A two-helix minibinder against a DUF5067 domain

The target is a DUF5067 domain-containing protein from the Terrabacteria group, possibly one domain of a longer chain. All structures and binding effects described here are computed, and none has been tested by experiment.

Target sequence: NAPAAALAEASFEDNVLTTKDVTIKITDVKTIPVGEKGNEHGKEPVIAFWYDTTNVSGKETDPMTAWIFLFAAYQDNDPNAENKLGVGSLPDAAFLDSQTSKIKKGGTVTNAVAYELSDTTTPVKLVASTILQDEIGSMTFELK

Starting design: SKYTNKEVFEIAENLVDEIKKILVKIYKELRKAGYSNKESLEIVEDLKDEFSKSLLKLVIKLLN

Here is the predicted structure of the unmutated complex.
């Protein structure tokens, strides 16, 4: 009952993750080739997510740790093993300072995050999970 | 700073992955000890909140 009740209080659909503590809205998604702005020193292309984090409950939160506690990205391109993607460099330097800003209750702060692609054809699956590792939901992003 | 943004994010992500595993174990032990689901979740969430505060301090220190 408890795991099911916790999942019923949270959702991840239509680019919006809703929990009792935070709302995270994905506002833009891009692939960035090696060497381009936002991936100037990377070794592989990345998928980058821009997102707004809103502090719903008033518990202390910031864009970076909120994202890290909630999301992981995958590409299902190996029949034998799960392929969890590694993070890339900050894809938008405008958020160097704000990515660790404490968000006031009811406030919203923008950030961006990148994941290193293991290939350029397999869709990226972004999975949201609770602190007890129960899946809230997932969304799949095609690469173009 | 001795650490890039990418390196700090990687460190934070690894620590969060490990703390989630620990929180699951604590939740299960609390349930075995007779705490309700609600009580167990509240305790685990309080622990997560304290960890998050420490993690943010570490992240800020490593980025500077």
């Amino acid at each position: 009952n408890a795991p099911a009740a916790a999942l019923a209080e949270a959702s991840f659909e239509d680019n919006v993750l809703t929990t009792k503590d935070v709302t995270i809205k994905i506002t833009d998604v891009k692939t960035i080739p090696v060497g381009e702005k936002g991936n100037e020193h990377g070794k592989e292309p990345v998928i980058a997510f821009w997102y707004d984090t809103t502090n719903v409950s008033g518990k202390e939160t910031d864009p970076m740790t909120a994202w890290i506690f909630l999301f992981a990205a995958y590409q299902d391109n190996d029949p034998n093993a799960e392929n969890k993607l590694g993070v890339g460099s900050l894809p938008d330097a405008a958020f160097l300072d704000s990515q660790t800003s404490k968000i006031k209750k009811g406030g919203t702060v923008t950030n961006a995050v990148a994941y290193e692609l293991s290939d350029t054809t397999t869709p990226v699956k972004l999975v949201a999970s609770t602190i007890l590792q129960d899946e809230i939901g997932s969304m799949t992003f095609e690469l173009k | 700073s001795k650490y890039t943004n990418k390196e700090v994010f990687e460190i934070a992500e690894n620590l969060v992955d490990e703390i989630k595993k620990i929180l699951v174990k604590i939740y299960k032990e609390l349930r075995k000890a007779g705490y309700s689901n609600k009580e167990s979740l509240e305790i685990v969430e309080d622990l997560k909140d304290e960890f998050s505060k420490s993690l943010l301090k570490l992240v800020i220190k490593l980025l500077n």

The 64-residue binder lays two helices against the target. From helix 1, F9 sits among target M64, I68, V87 and V113, while V16, I19 and K20 gather around target F69. The same helix makes salt bridges from K6 to target E116 and from D17 to target K84. Helix 2 also meets target F69, through K48 and F51, and runs on to place L56 against target D62, T100 and K102. Each round mutates the best design so far, the incumbent, and is compared with it.

Round 1. V16T alters a helix 1 valine that rests on target I68 and F69. Predicted affinity is much lower, and the starting design remains the incumbent. Threonine still touches both residues, but the binder shifts: F9 loses target I68 and V87, and N5 loses its hydrogen bond to target Q99. Threonine has nearly the shape of valine, so the likely cost is a hydroxyl placed against a nonpolar surface.

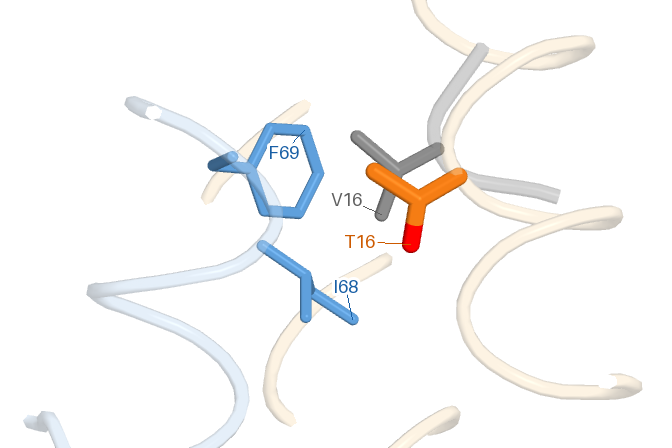
V16T beside target I68 and F69, with the old side chain in gray, the new one in orange and target residues in blue. These views use one predicted model apiece and draw its polar contacts as dashes; the discussion ignores those that don't recur across predictions.

Round 2. F9L and K20E come together. F9 contacts target M64, I68, V87 and V113, while binder K20 lies against target F69, I131 and Q133 and hydrogen-bonds to the F69 backbone. The pair is predicted to be harmful and is dropped. In a different pose, L9 has no lasting contact and E20 meets target T65 and F69. A smaller side chain at 9 or the charge reversal at 20 could each be responsible.

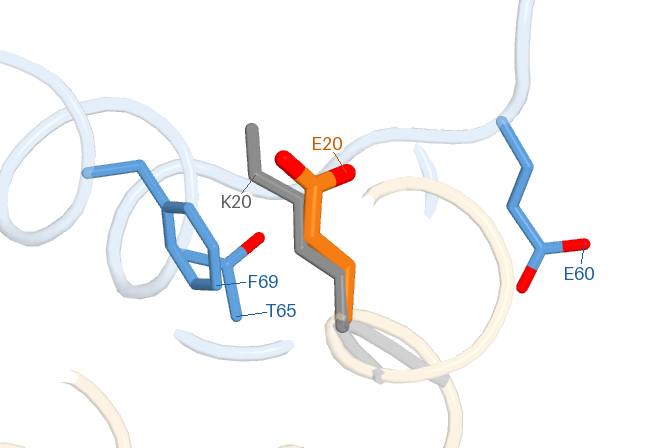
K20E with target E60, T65 and F69, the old binder superimposed on the new pose.

Round 3. K6L replaces the lysine that lies on target G88 and pairs with target E116. The mutant is predicted to bind more weakly and is not kept. The binder docks differently, with L6 against target A2. Leucine cannot make the salt bridge, which may help to hold this end of helix 1 in place.

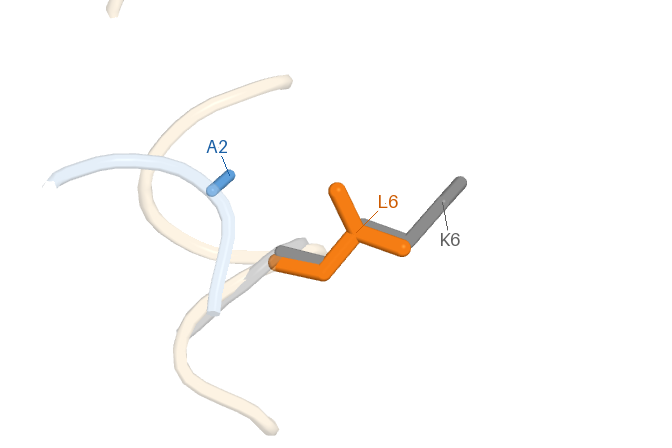
K6L and target A2, with the old binder overlaid on the new pose.

Round 4. D17E lengthens the helix 1 acid that pairs with target K84. Predicted affinity is much higher, and this design becomes the incumbent. The salt bridge persists, while on helix 2 S52 gains target F69 and K53 loses target E60. Glutamate has more reach and generally suits a helix better than aspartate, but these small contact changes do not explain so large a gain.

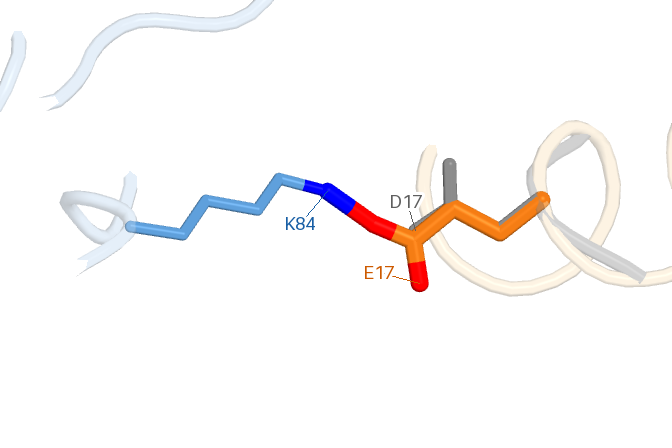
D17E next to target K84.

Round 5. V16N returns to the valine on target I68 and F69. The change is predicted to be very harmful, so valine stays. The pose changes, and N16 touches target F69 and I131 but no longer I68. As with threonine, a polar group seems poorly suited to this hydrophobic patch, and asparagine is also a weak helix former.

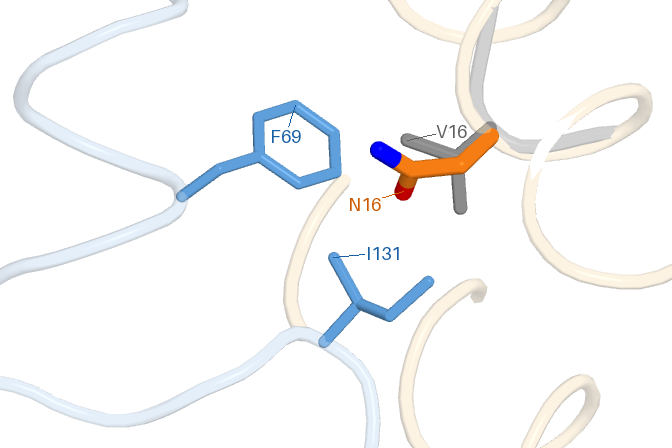
V16N with target F69 and I131, the old binder superimposed on the new pose.

Round 6. L56K puts a charge on helix 2 where leucine lies against target D62, T100 and K102. This design is predicted to bind far more weakly and is discarded. The binder adopts another pose, in which K56 only grazes target L132. Although the original neighbors are polar, leucine probably fits against their carbon portions, whereas lysine would bring a positive charge close to target K102.

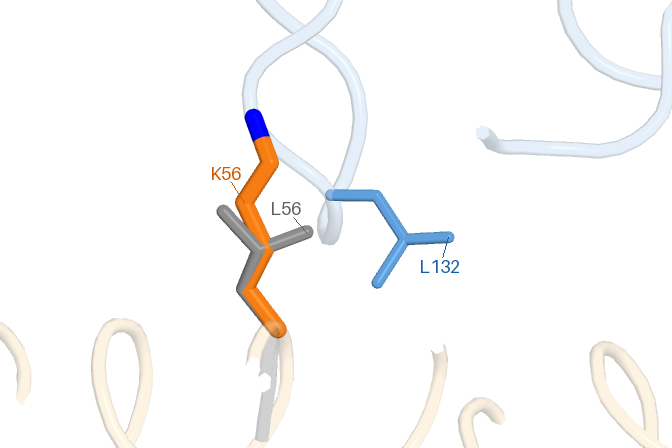
L56K and target L132, with the old binder overlaid on the new pose.

Round 7. F9Y adds a hydroxyl to the ring among target M64, I68, V87 and V113, and L47I changes a helix 2 residue with no persistent target contact. Predicted affinity is higher, and both mutations enter the incumbent. Y9 keeps all four neighbors, and I47 stays off the target. Elsewhere, Y27 gains target A2 and K53 regains target E60, while E10 loosens from target V87 and S52 from target F69. The site evidently accommodates tyrosine, but the gain cannot be assigned to either mutation alone.

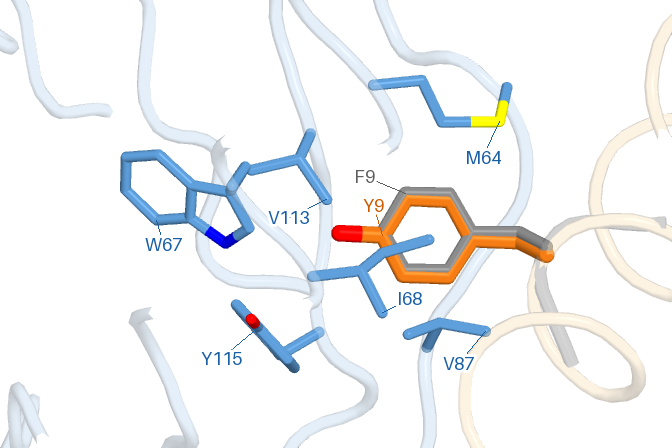
F9Y among target M64, W67, I68, V87, V113 and Y115.

Round 8. E17Y swaps the acidic partner of target K84 for an aromatic residue. The mutation is predicted to be harmless but offers no gain, so E17 stays. Y17 makes no salt bridge and only brushes target Q133. The charge pair therefore looks dispensable in this background.

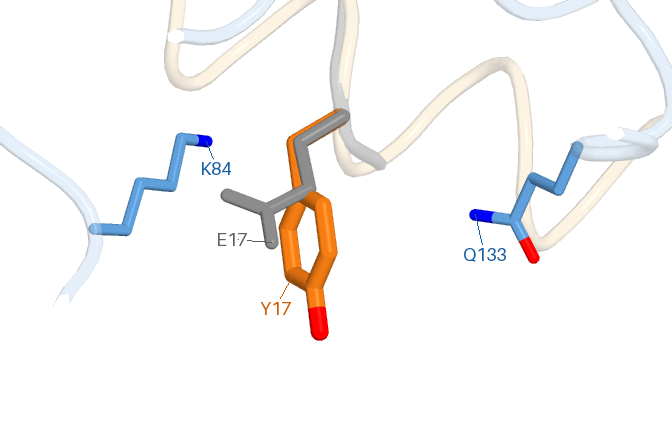
E17Y with target K84 and Q133.

Round 9. L63V shortens a leucine near the end of helix 2 that lightly touches target M64, Q99 and T100. Predicted affinity is lower, and the incumbent stands. V63 makes no lasting target contact, and Y27 loses target A2. Even a light touch may contribute here, or the β-branched valine may suit the helix less well.

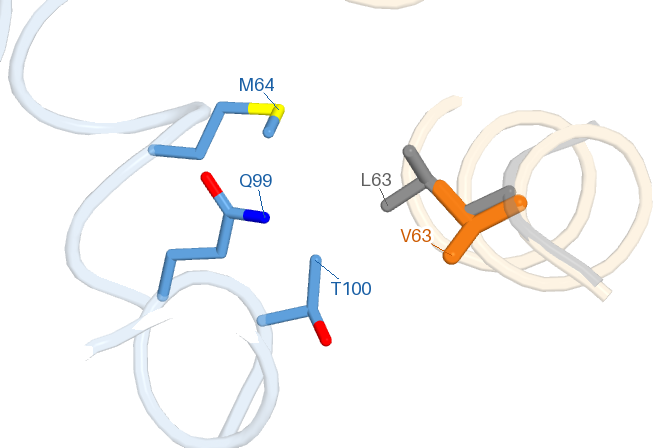
L63V near target M64, Q99 and T100.

Round 10. K6M and K48L remove two lysines. K6 lies on target V87 and G88 and pairs with target E116, and K48 rests on target F69 and I131. Together they are predicted to be very harmful, and neither is kept. M6 retains only G88, while L48 keeps both neighbors. S52 and L55 gain target F69, but I19 loses it, V24 loses target Q133, and binder K20 loses a hydrogen bond to the target T130 backbone. The missing E116 salt bridge echoes round 3, though K48L may share the blame.

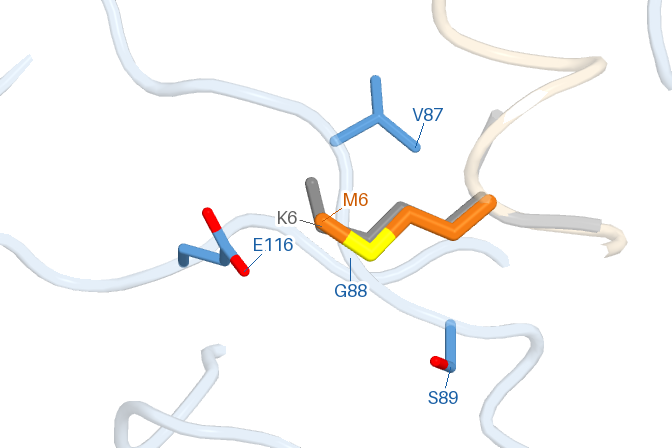
K6M with target V87, G88, S89 and E116.

Round 11. N37K changes a helix 2 asparagine that contacts target A2, near the start of the target chain. The mutant is predicted to bind more tightly and takes over as the incumbent. K37 just reaches target P3, and Y27 loses target A2. No new salt bridge appears, and the contacts do not account for the improvement.

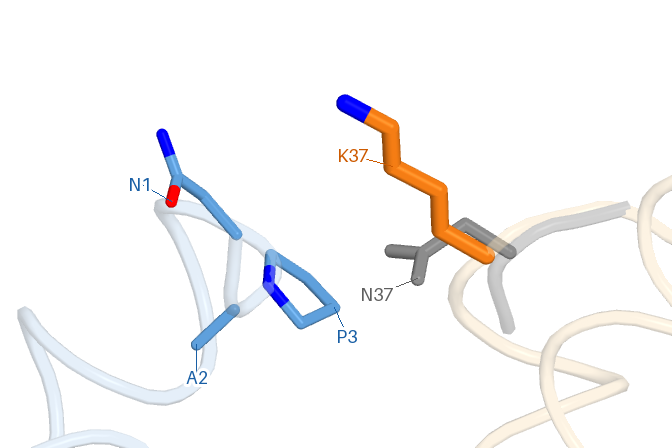
N37K beside target N1, A2 and P3.

Round 12. E17D restores the original aspartate in place of the glutamate paired with target K84. Predicted affinity is about the same, and the incumbent keeps E17. D17 forms the same salt bridge. The large advantage of glutamate in round 4 does not recur, so it may depend on the surrounding sequence or reflect variability in the predictions.

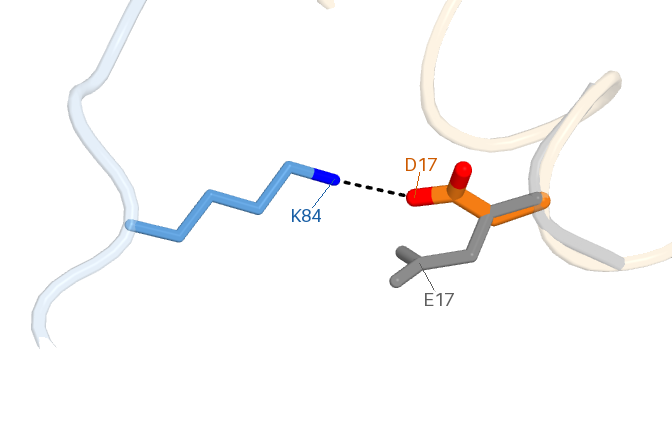
E17D next to target K84.

Round 13. L23M replaces a helix 1 leucine that leans on target I131. The change is predicted to be neutral and is not adopted. M23 keeps that contact, as a nonpolar residue of similar size might. Elsewhere, S52 gains target F69 and E45 nears the like-charged target D21, while K6, I19 and binder K20 lose contacts with target V87, F69 and T130, respectively.

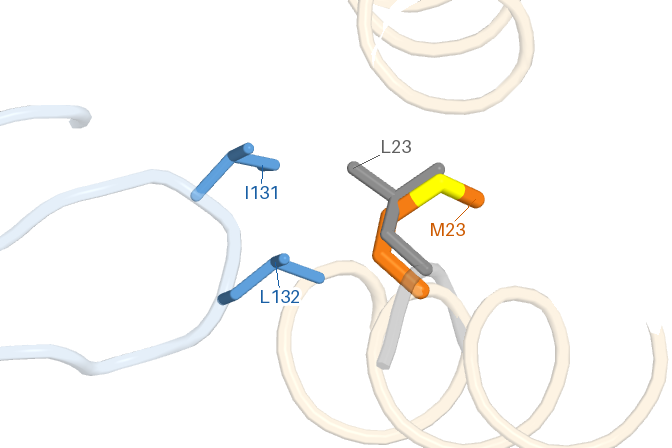
L23M with target I131 and L132.

Round 14. E13L makes a helix 1 residue lying on target I68 nonpolar. Predicted affinity hardly moves, and the incumbent is unchanged. L13 only skims target I68 and V87. Among other small shifts, Y9 loses target I68 but gains a hydrogen bond to target Q99. The leucine probably buries too little surface to help.

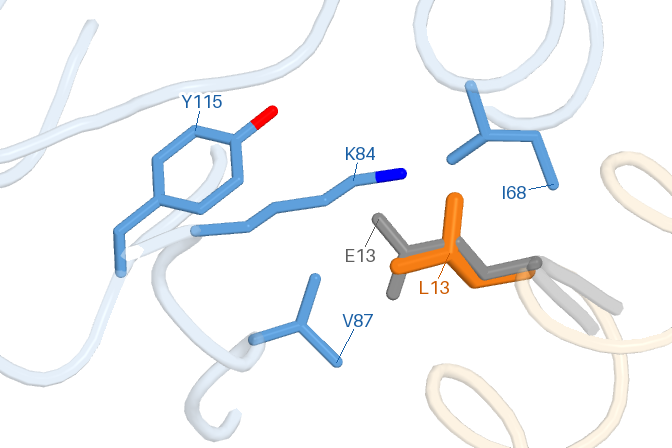
E13L near target I68, K84, V87 and Y115.

Round 15. V16T is paired with K37I. V16 sits on target I68 and F69, and K37 is in slight contact with target P3. The double mutant is predicted to bind much more weakly and is set aside. T16 keeps both neighbors and I37 meets target N1 and A2, while E13 loses target I68 and K6 gains target S89. V16T is the likelier cause, given its effect alone in round 1, but K37I is not tested separately.

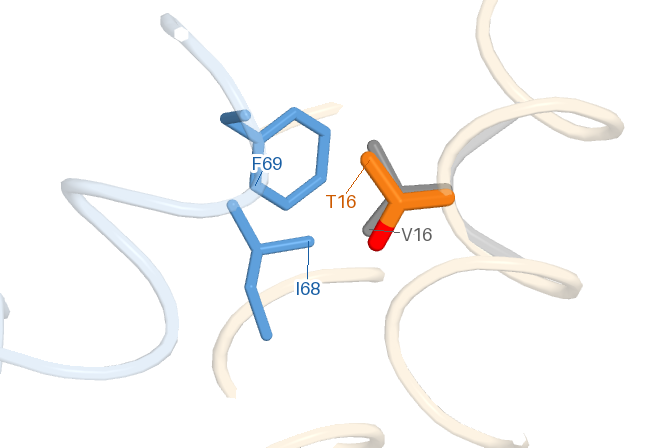
V16T against target I68 and F69.

Round 16. E10N neutralizes an acid that grazes target V87, and Y27F removes the hydroxyl from a ring lying on target L132. The pair is predicted to be harmless, without improving on the incumbent, and is not carried forward. Both contacts persist, suggesting that neither the charge at 10 nor the hydroxyl at 27 does much at the interface.

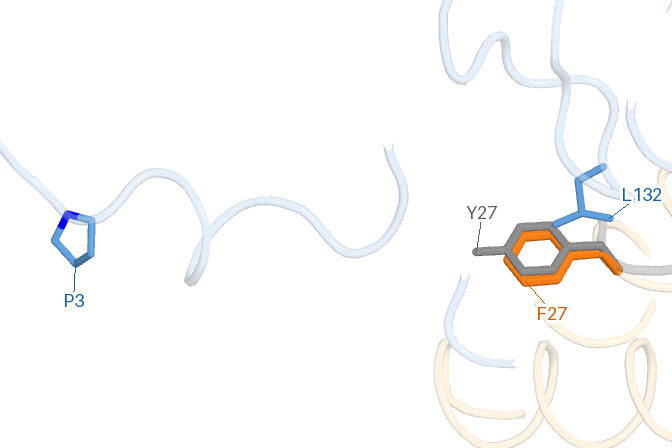
Y27F with target P3 and L132.

Round 17. K20F replaces the binder lysine that hydrogen-bonds to the backbone of target F69 and T130 and lies against target F69, I131 and Q133. Predicted affinity stays level, and lysine is retained. F20 keeps those three packing partners without the hydrogen bonds. E45 gains target I131 and S52 gains target F69, as L23 and I19 lose those same residues. Packing by the ring may make up for the lost polar contacts.

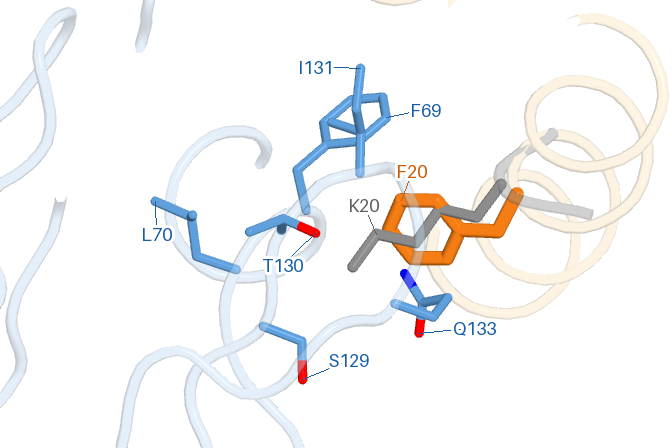
K20F among target F69, L70, S129, T130, I131 and Q133.

Round 18. L23F enlarges the leucine on target I131. This mutant is predicted to bind about as tightly as the incumbent, which stays. F23 holds the same contact, while Y27 gains target A2 and K37 gains target N1 and A2. Position 23 appears to accept several nonpolar shapes equally well.

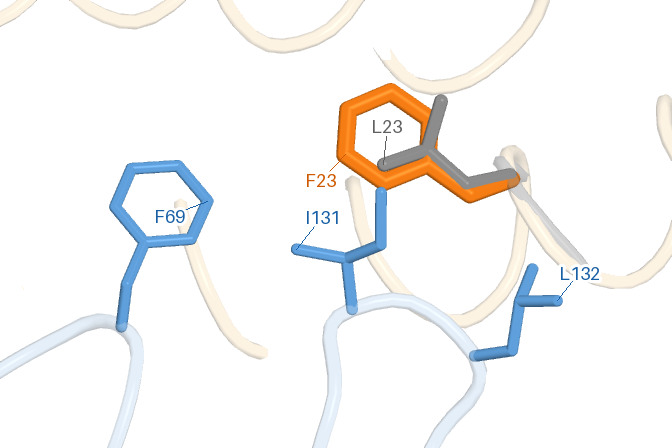
L23F with target F69, I131 and L132.

The best design overall is the incumbent from round 11, carrying F9Y, D17E, N37K and L47I. Its modeled interface is confident, and its predicted affinity is much higher than that of the starting design.

Final design: SKYTNKEVYEIAENLVEEIKKILVKIYKELRKAGYSKKESLEIVEDIKDEFSKSLLKLVIKLLN

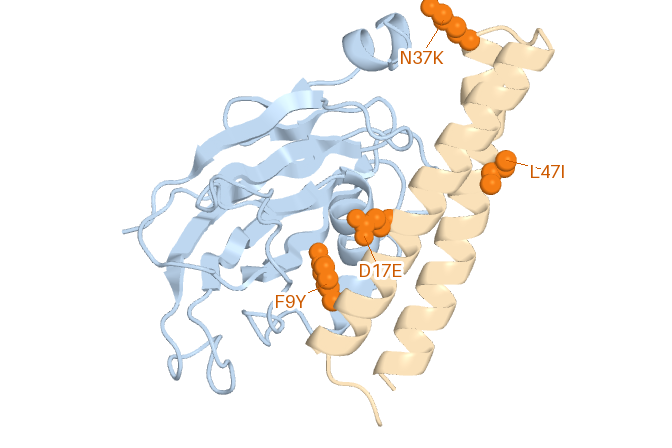
The final complex, with the target in pale blue, the binder in pale orange and side chains that differ from the start as orange spheres.

For this target, the predictions favor a binder that covers the hydrophobic surface formed by target M64, I68, F69, I131 and L132. The clearest preferences are for nonpolar valine at binder position 16, on target I68 and F69, and leucine at 56, against target D62, T100 and K102. Position 9 is well served by an aromatic ring, although it is only ever changed alongside another residue. The predictions also favor lysine at 6, facing target E116, leucine over valine at 63, and lysine over asparagine at 37.

There is more freedom elsewhere. Glutamate is a reasonable choice at 17, opposite target K84, but aspartate and tyrosine match it in later backgrounds. Position 20 accepts lysine or phenylalanine, 23 accepts leucine, methionine or phenylalanine, and the substitutions tried at 10, 13 and 27 change little. The predictions argue against polar side chains at 16, a positive charge at 56 and a nonpolar replacement for the lysine at 6.